# An antibody Fv against a Mucilaginibacter response regulator

Target sequence (the response regulator, or possibly one domain of it): MKRILLISTDATVQELLCANSSLLNAEVEVNECTQDLLQKIKQHKPDVLVIDFILNDENGGGLCHQVKSDPQLRDLPIVLLSEYTTIDRIATKFGCDAIVNKPTDVQHLAAAIINLLQPHHAH

Starting Fv, heavy and light variable domains: VH: QVQLQQPGAELVQPGTSVRLSCKASGYTFIDYIMHWVKQRPGQGLEWIGEILPEEGETNYNEKFKTKATLTVDKSSSTAYMQLSSLTSEDSAVYYCTRFSIYRIIQEYWGQGTLVTVSA VL: DIQMTQSPASLSASVGETVTITCRASGNVDFLVAWYQQKQGKSPQLLVYNRKKYADGVPSRFSGSESGTQYSLKINSLQPEDFGSYYCQHLAETPWTFGSGTKLELK

Here is the predicted structure of the unmutated complex.
Amino acid sequence: MKRILLISTDATVQELLCANSSLLNAEVEVNECTQDLLQKIKQHKPDVLVIDFILNDENGGGLCHQVKSDPQLRDLPIVLLSEYTTIDRIATKFGCDAIVNKPTDVQHLAAAIINLLQPHHAH
Amino acid sequence: QVQLQQPGAELVQPGTSVRLSCKASGYTFIDYIMHWVKQRPGQGLEWIGEILPEEGETNYNEKFKTKATLTVDKSSSTAYMQLSSLTSEDSAVYYCTRFSIYRIIQEYWGQGTLVTVSA
Amino acid sequence: DIQMTQSPASLSASVGETVTITCRASGNVDFLVAWYQQKQGKSPQLLVYNRKKYADGVPSRFSGSESGTQYSLKINSLQPEDFGSYYCQHLAETPWTFGSGTKLELK
């Protein structure tokens, strides 16, 4: 079973993913805190990371960059959630693998996640 | 050490064009977005637009879309802004500033070029 | 476009006083607000970004805060080098709009 780690304080996104974990055929773990994030990711060993751009004390784009810069985590697929369309234009510079714009629904978010969980999603 | 070098002043005639330069050093030029900002004497700051140096992709404030043209020369790490059809409203200081997408800030600024459009 | 309404336009204060400058965003910009200081004849310099993060070398007497769509820059115990102009900017969506500025003058 695949493992999804969600980094978000957005209760709507949390409920959307947790209520639809069977659609994703995945376990969903929610983390609202960015403290020691890289170590938590390494311990959790997710198959995909879903990061909200708006986090308490950090922007999620900068965290995407940190994750992709770590030699152990650089291949970890990342979905970035954002309510700012300007961020979409520069999101590839963060290193995220997909962007989902908020507000979103289960179909759009699940499609992005399922696409990244494919064994050969890279070109 | 990051530096953005701009010429100090340009005196130009109405109806002509001018090209302003911003020479970057101390960092990898293509890794950061270059922004341009206008400040008329005694007035506030206006964002003109941005250029992604690697691809040459631009995005403009609608107010400046027909006034300004942004380009780069990657081999010399230099950003350019051309201002066309100059009028007295274009007399201002123009800054280049490096934008960090990782922190979402304009963290380094050139010293600015004072453009004076003579009557 | 999101606008930043900055107040006051000018402010007179003495060395040692505490002052507060405010900006109100016309839309949701969350933590994506920066504050700049501009001394006469110089380029703007970053002070505060992303709510409460500070550029290198910024004295601890500068602090940023927010409440709803209102963003404030507070300067405790003004020093002679703090006089000049201050600008807020939102960085949520283009155009990256600045506030109109606050000129902080020695009383």

The site combines a target loop running from F53 to N59, a second loop bearing E83 and Y84, and helical residues H65, T86, R89, I90, K93 and F94. At the start, the heavy chain mainly faces I90, K93 and F94, and the light chain covers the two loops and T86.

Numbering is sequential along each chain, and binder residues are marked heavy or light. Each variant is built on and compared with the incumbent, the best design so far. All structures and binding effects here come from computation, and none is measured.

## The K93 helix and the I54 loop

With heavy E54L and light A92R, predicted binding deteriorates versus the starting design. Heavy E54 forms a salt bridge with target K93, which leucine cannot make, and light A92 sits against target Y84, where arginine may be too large. The variant has no reliable docked structure, so either explanation is an inference.

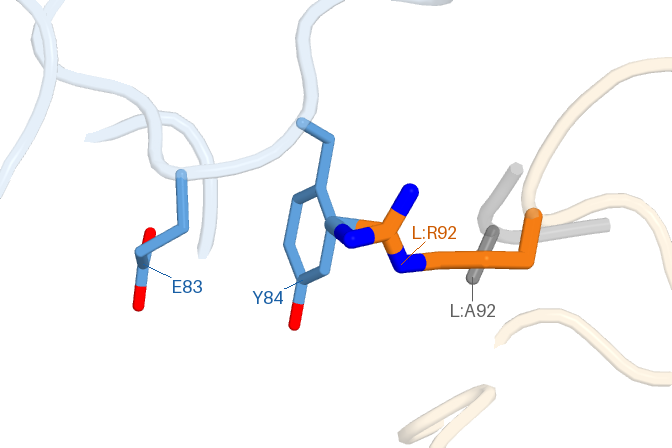
Light A92R beside target E83 and Y84, with the old side chain in gray, the new one in orange and target residues in blue. Each close-up shows one of several predicted models, with close polar atoms joined by dashes; only those that persist from model to model count as bonds in the text.

Variant heavy I101F with light K53L shows a predicted loss in affinity. Heavy I101 nestles among target I90, K93 and F94, while light K53 pairs with target E58 and hydrogen-bonds to the D57 backbone. A rigid ring may crowd the first site, and leucine cannot supply the polar contacts of the second, but the model settles on no clear complex.

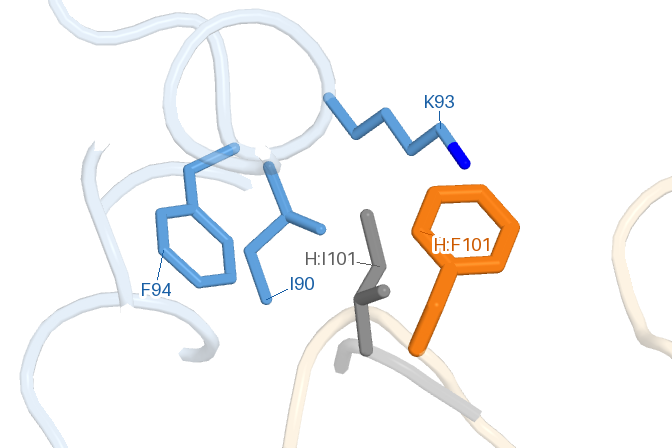
Heavy I101F beside target I90, K93 and F94.

The short version for light F31Y/T94L: likely better binding. Light F31 rests on target I54 and N59. The tyrosine lies along I54, L55 and E58 and hydrogen-bonds to the backbone of the latter two, plausibly because its hydroxyl suits an exposed loop. Light L94 presses on target T86, which the threonine only grazes. Nearby, light L32 gains contact with target I54, and light E93 a hydrogen bond to T86. The pair shares the credit, and this variant becomes the incumbent.

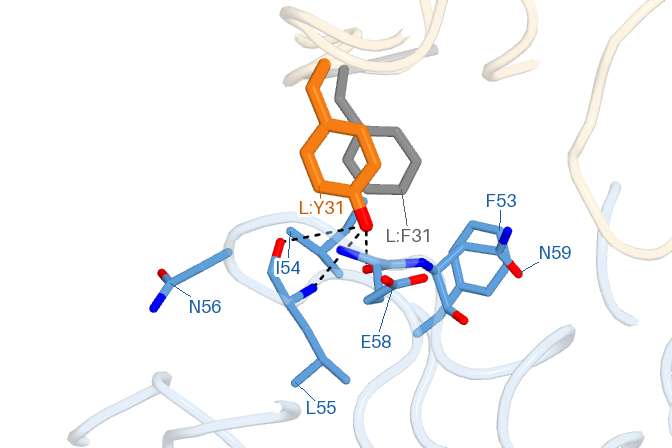
Light F31Y against the target loop, including I54, L55, E58 and N59.

For heavy N59T/I101L, predicted affinity declines from the incumbent. Heavy position 59 only brushes target R89 with either side chain, and the leucine meets the same I90, K93 and F94 as the isoleucine. Light E93 loses its hydrogen bond to target T86, but the mutated residues' own contacts do not explain the decline.

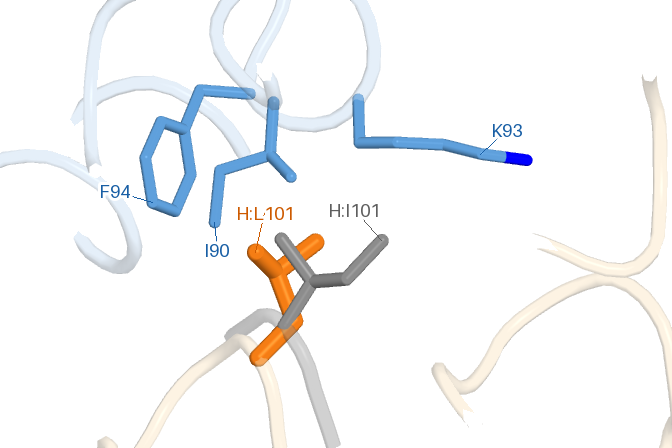
Heavy I101L beside target I90, K93 and F94.

The model estimates that heavy R103K with light Y31R greatly diminishes binding. Heavy R103 scarcely reaches target N59, whereas light Y31 both covers the I54 loop and bonds to its backbone. Losing the tyrosine is the likelier cause, though there is no dependable structure to inspect.

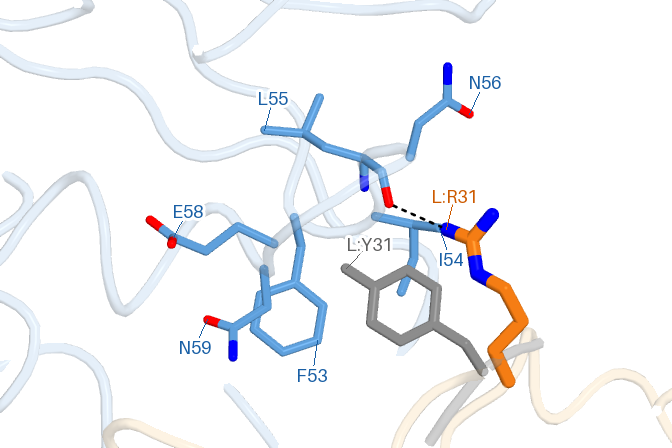
Light Y31R beside target I54, L55, E58 and N59.

## The light chain between I54 and Y84

With heavy I104F and light D30Y, predicted binding improves over the incumbent. Heavy I104 contacts target F53 alone, and the phenylalanine extends to I87 as well. Light D30 touches only target I54, while the tyrosine spans I54, E83 and Y84 and hydrogen-bonds to E83. Both rings probably cover more nonpolar surface, and one also replaces an acid near acidic target residues. Both mutations carry forward in the new incumbent.

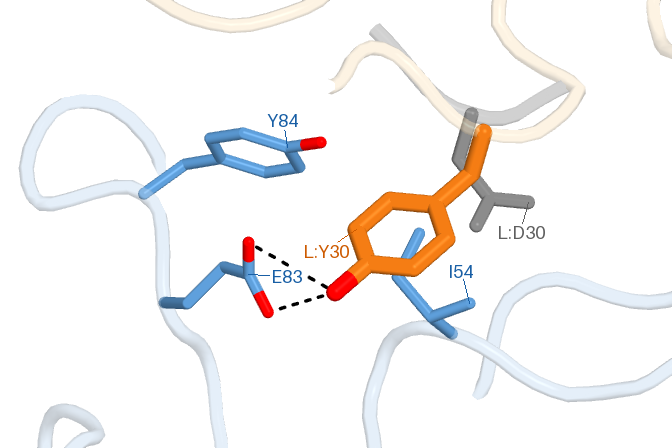
Light D30Y among target I54, E83 and Y84.

Variant light Y30R/E93M shows a large predicted loss in affinity. It gives up the ring between target I54 and Y84, along with the hydrogen bonds from light E93 to the side chains and backbone of target T85 and T86. Methionine is a poor substitute in such a polar network, and no convincing binding mode emerges.

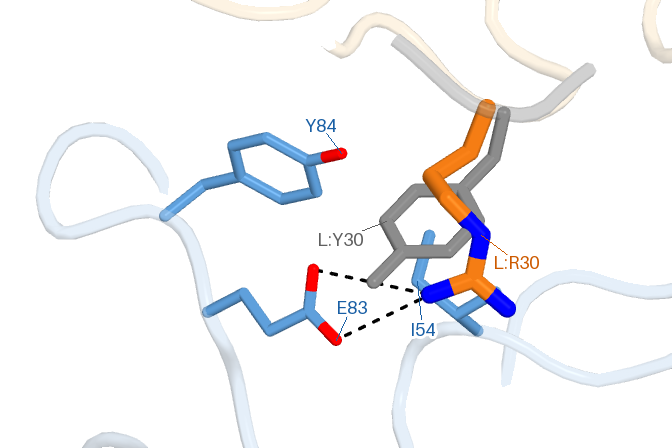
Light Y30R beside target I54, E83 and Y84.

The short version for light Y30F/R51N: likely worse binding. Phenylalanine keeps all three of the tyrosine's neighbors but lacks the hydroxyl that bonds to target E83. Light R51 bonds to the target N56 backbone and pairs with D57, while the shorter asparagine holds no lasting contact. New contacts from light Y31 and L32 to target F53 apparently do not compensate.

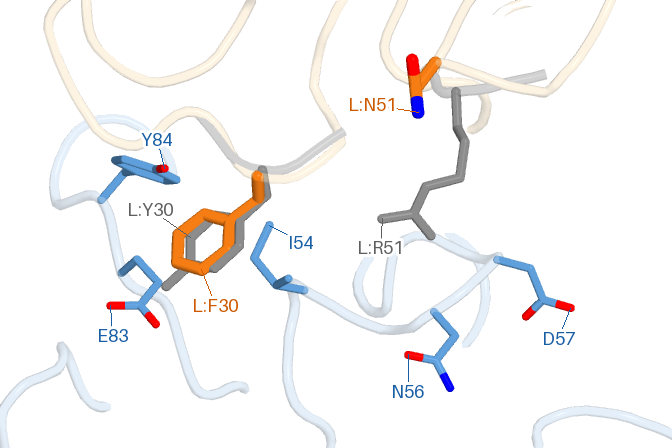
Light Y30F and R51N with target I54, N56, D57, E83 and Y84.

For light Y31R/L94N, predicted affinity falls far below the incumbent's. Light Y31 here lies on target I54 and N56 and bonds to the backbone of E58 and N59, while light L94 leans on T86. The variant cannot be placed with confidence, but a second steep drop involving light Y31R points toward the tyrosine.

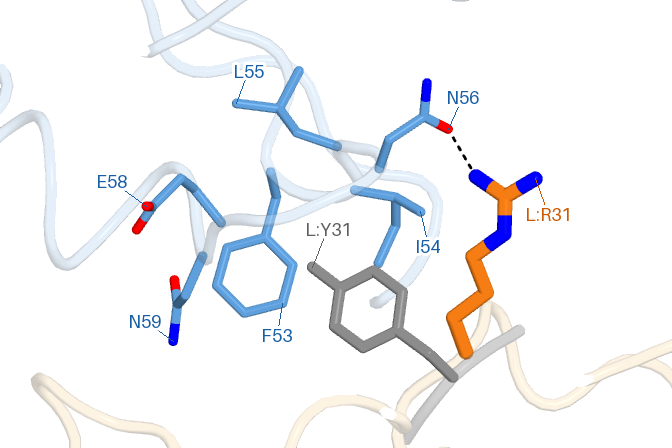
Light Y31R beside target I54, N56, E58 and N59.

The model estimates that light Y31R/E93D sharply weakens binding. The arginine finds no stable partner, despite the loop's acidic residues. The aspartate, one carbon shorter than glutamate, loses the bonds to target T85 and T86 and only skims T86. Heavy I101 gains a backbone bond to target N59, but light N28, Y30 and R51 lose polar contacts with target Y84, E83 and D57, respectively. Charge alone seems unable to replace the tyrosine's fit.

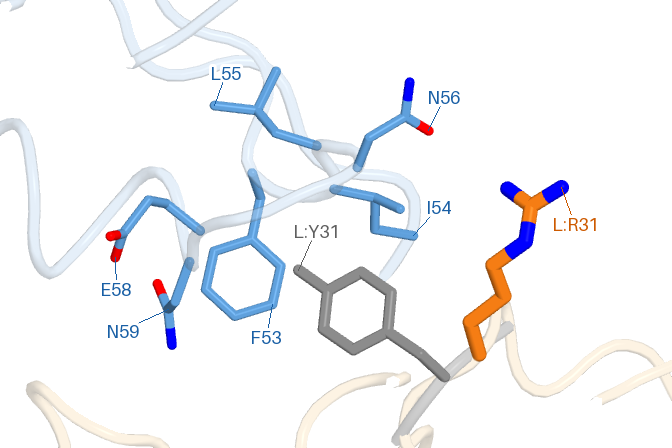
Light Y31R at the target loop from F53 to N59.

With heavy L52I and light L32F, predicted binding deteriorates markedly. The phenylalanine adds target F53 to the leucine's contacts with I54 and Y84. Heavy position 52 stays marginal, shifting from target R89 and I90 toward I90 and K93, and heavy E55 loses its salt bridge to K93. That loss may contribute, but the contacts do not fully account for so large a drop.

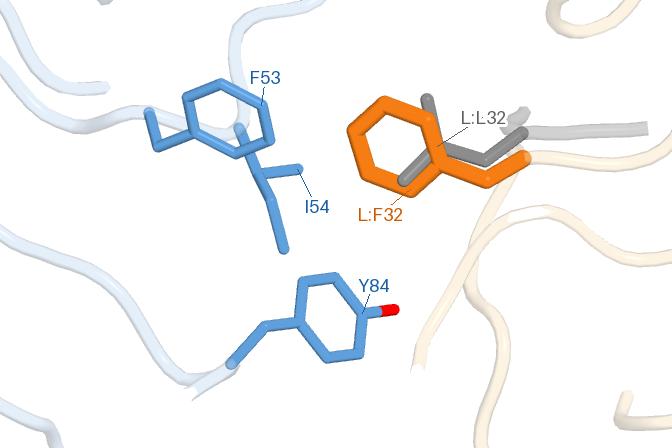
Light L32F beside target F53, I54 and Y84.

## CDR-H3 and its surroundings

Variant heavy F104I with light K53N shows a large predicted loss in affinity. It restores the isoleucine that earlier reached target F53 but not I87, and removes the charge that pairs with target E58. The model gives no trustworthy arrangement, and the two effects cannot be separated.

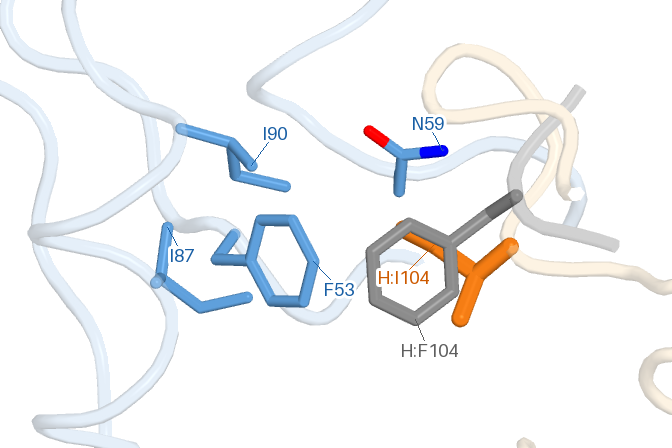
Heavy F104I beside target F53, N59, I87 and I90.

The short version for heavy E50D/I101Q: likely worse binding. Aspartate keeps the salt bridge to target R89 but loses the glutamate's packing against it. Glutamine still meets target K93 and F94, though it brings a polar amide to a largely nonpolar patch. Heavy I30 and I33 gain contacts with the helix, while heavy E55 again loses target K93.

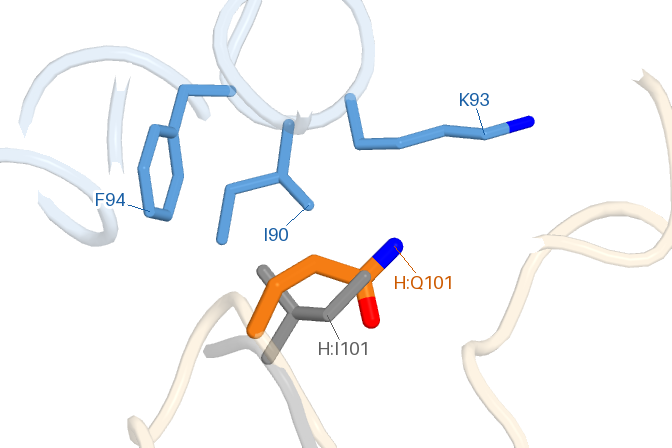
Heavy I101Q beside target I90, K93 and F94.

For heavy I101L with light Y30W, predicted affinity declines steeply from the incumbent. The leucine contacts target I90 as well as K93 and F94, and its backbone bonds to N59. Tryptophan keeps the tyrosine's neighbors but hydrogen-bonds to target Y84 instead of E83. Heavy I30 gains a bond to target K93, while heavy Y102 and light R51 lose theirs to N59 and N56. The new shapes may shift the fit, although the severity is unexplained.

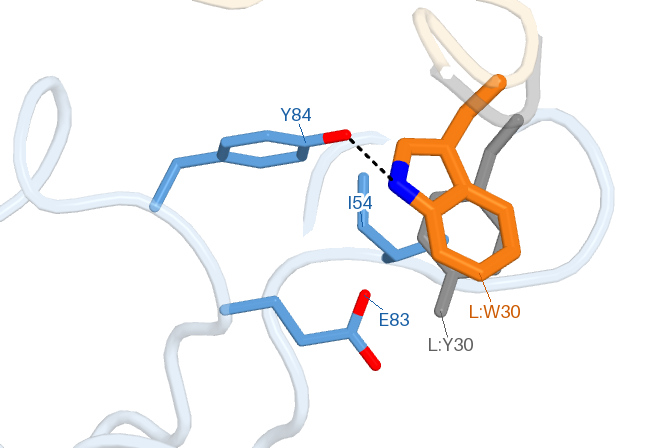
Light Y30W among target I54, E83 and Y84.

The model estimates that heavy R103E/I105R boosts binding. The old arginine only just reaches target N59, the isoleucine has no consistent partner, and neither new residue holds on to the target. Contacts therefore do not explain the gain, and an effect on CDR-H3 shape or charge distribution is only a guess. This variant becomes the incumbent.

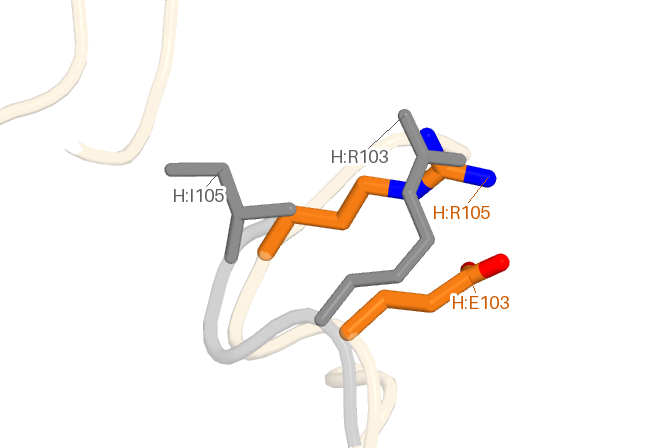
Heavy R103E and I105R, with no target residue close enough to be drawn.

## The edge along R89 and K93

With heavy E50T and light L94D, predicted binding deteriorates versus the incumbent. Threonine gives up both the packing and the salt bridge of heavy E50 with target R89. The aspartate takes over that salt bridge and bonds through its backbone to target T86, but loses the leucine's packing on both residues. Even with added contacts from heavy I30, I33 and N59, moving the acid appears a poor trade.

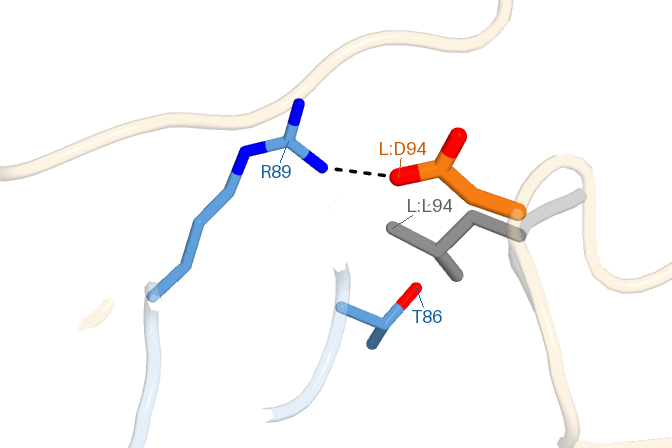
Light L94D beside target T86 and R89.

Variant heavy L52D with light A92S shows a predicted loss in affinity. The aspartate turns a marginal position into a salt bridge with target K93, but heavy E55 loses its own, so the acids may compete for one lysine. The serine touches target Y84 as the alanine does, and its hydroxyl gains no hydrogen bond to the target.

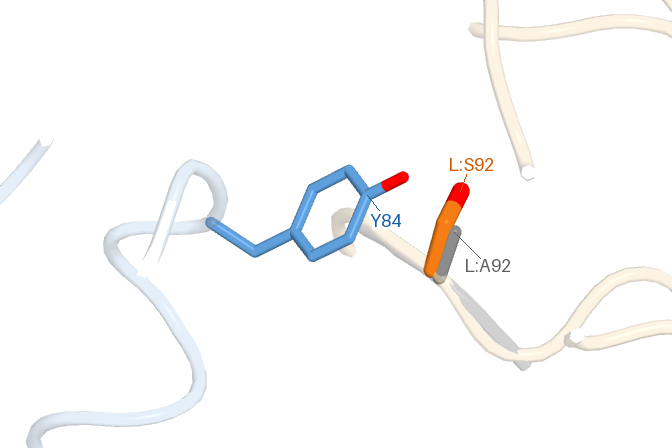
Light A92S beside target Y84.

## The whole interface

The best design overall carries heavy R103E/I104F/I105R and light D30Y/F31Y/T94L. It is predicted to bind far better than the start, with moderate confidence in the modelled interface.

Final sequence: VH: QVQLQQPGAELVQPGTSVRLSCKASGYTFIDYIMHWVKQRPGQGLEWIGEILPEEGETNYNEKFKTKATLTVDKSSSTAYMQLSSLTSEDSAVYYCTRFSIYEFRQEYWGQGTLVTVSA VL: DIQMTQSPASLSASVGETVTITCRASGNVYYLVAWYQQKQGKSPQLLVYNRKKYADGVPSRFSGSESGTQYSLKINSLQPEDFGSYYCQHLAELPWTFGSGTKLELK

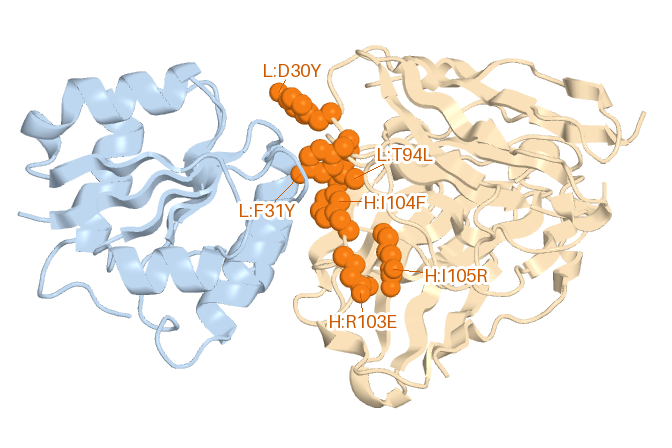
The final complex, with the target in pale blue, the binder in pale orange and side chains that differ from the start as orange spheres.

Because every variant pairs two mutations, the preference at any one position is an inference. On the target's loops, the predictions favor tyrosines at light 30 and 31, which combine packing around I54 with hydrogen bonds to E83 and the loop backbone. They also favor small light A92 and medium-sized light L32 against target Y84, the reach of light E93 toward T85 and T86, and basic residues at light 51 and 53 near the acidic loop.

Along the helix, the predictions favor heavy I101 against target I90, K93 and F94, an aromatic heavy F104 across F53 and I87, and a nonpolar light L94 on T86 and R89. Glutamates at heavy 50, 54 and 55 meet the charges of target R89 and K93. Heavy E103 and R105 are favored together, without a direct contact to explain why.

The predictions argue against arginine in place of either CDR-L1 tyrosine, shortening heavy E50 or light E93, replacing heavy I101, and crowding another acid around target K93. An added contact is a poor guide when it comes at the expense of an existing polar one.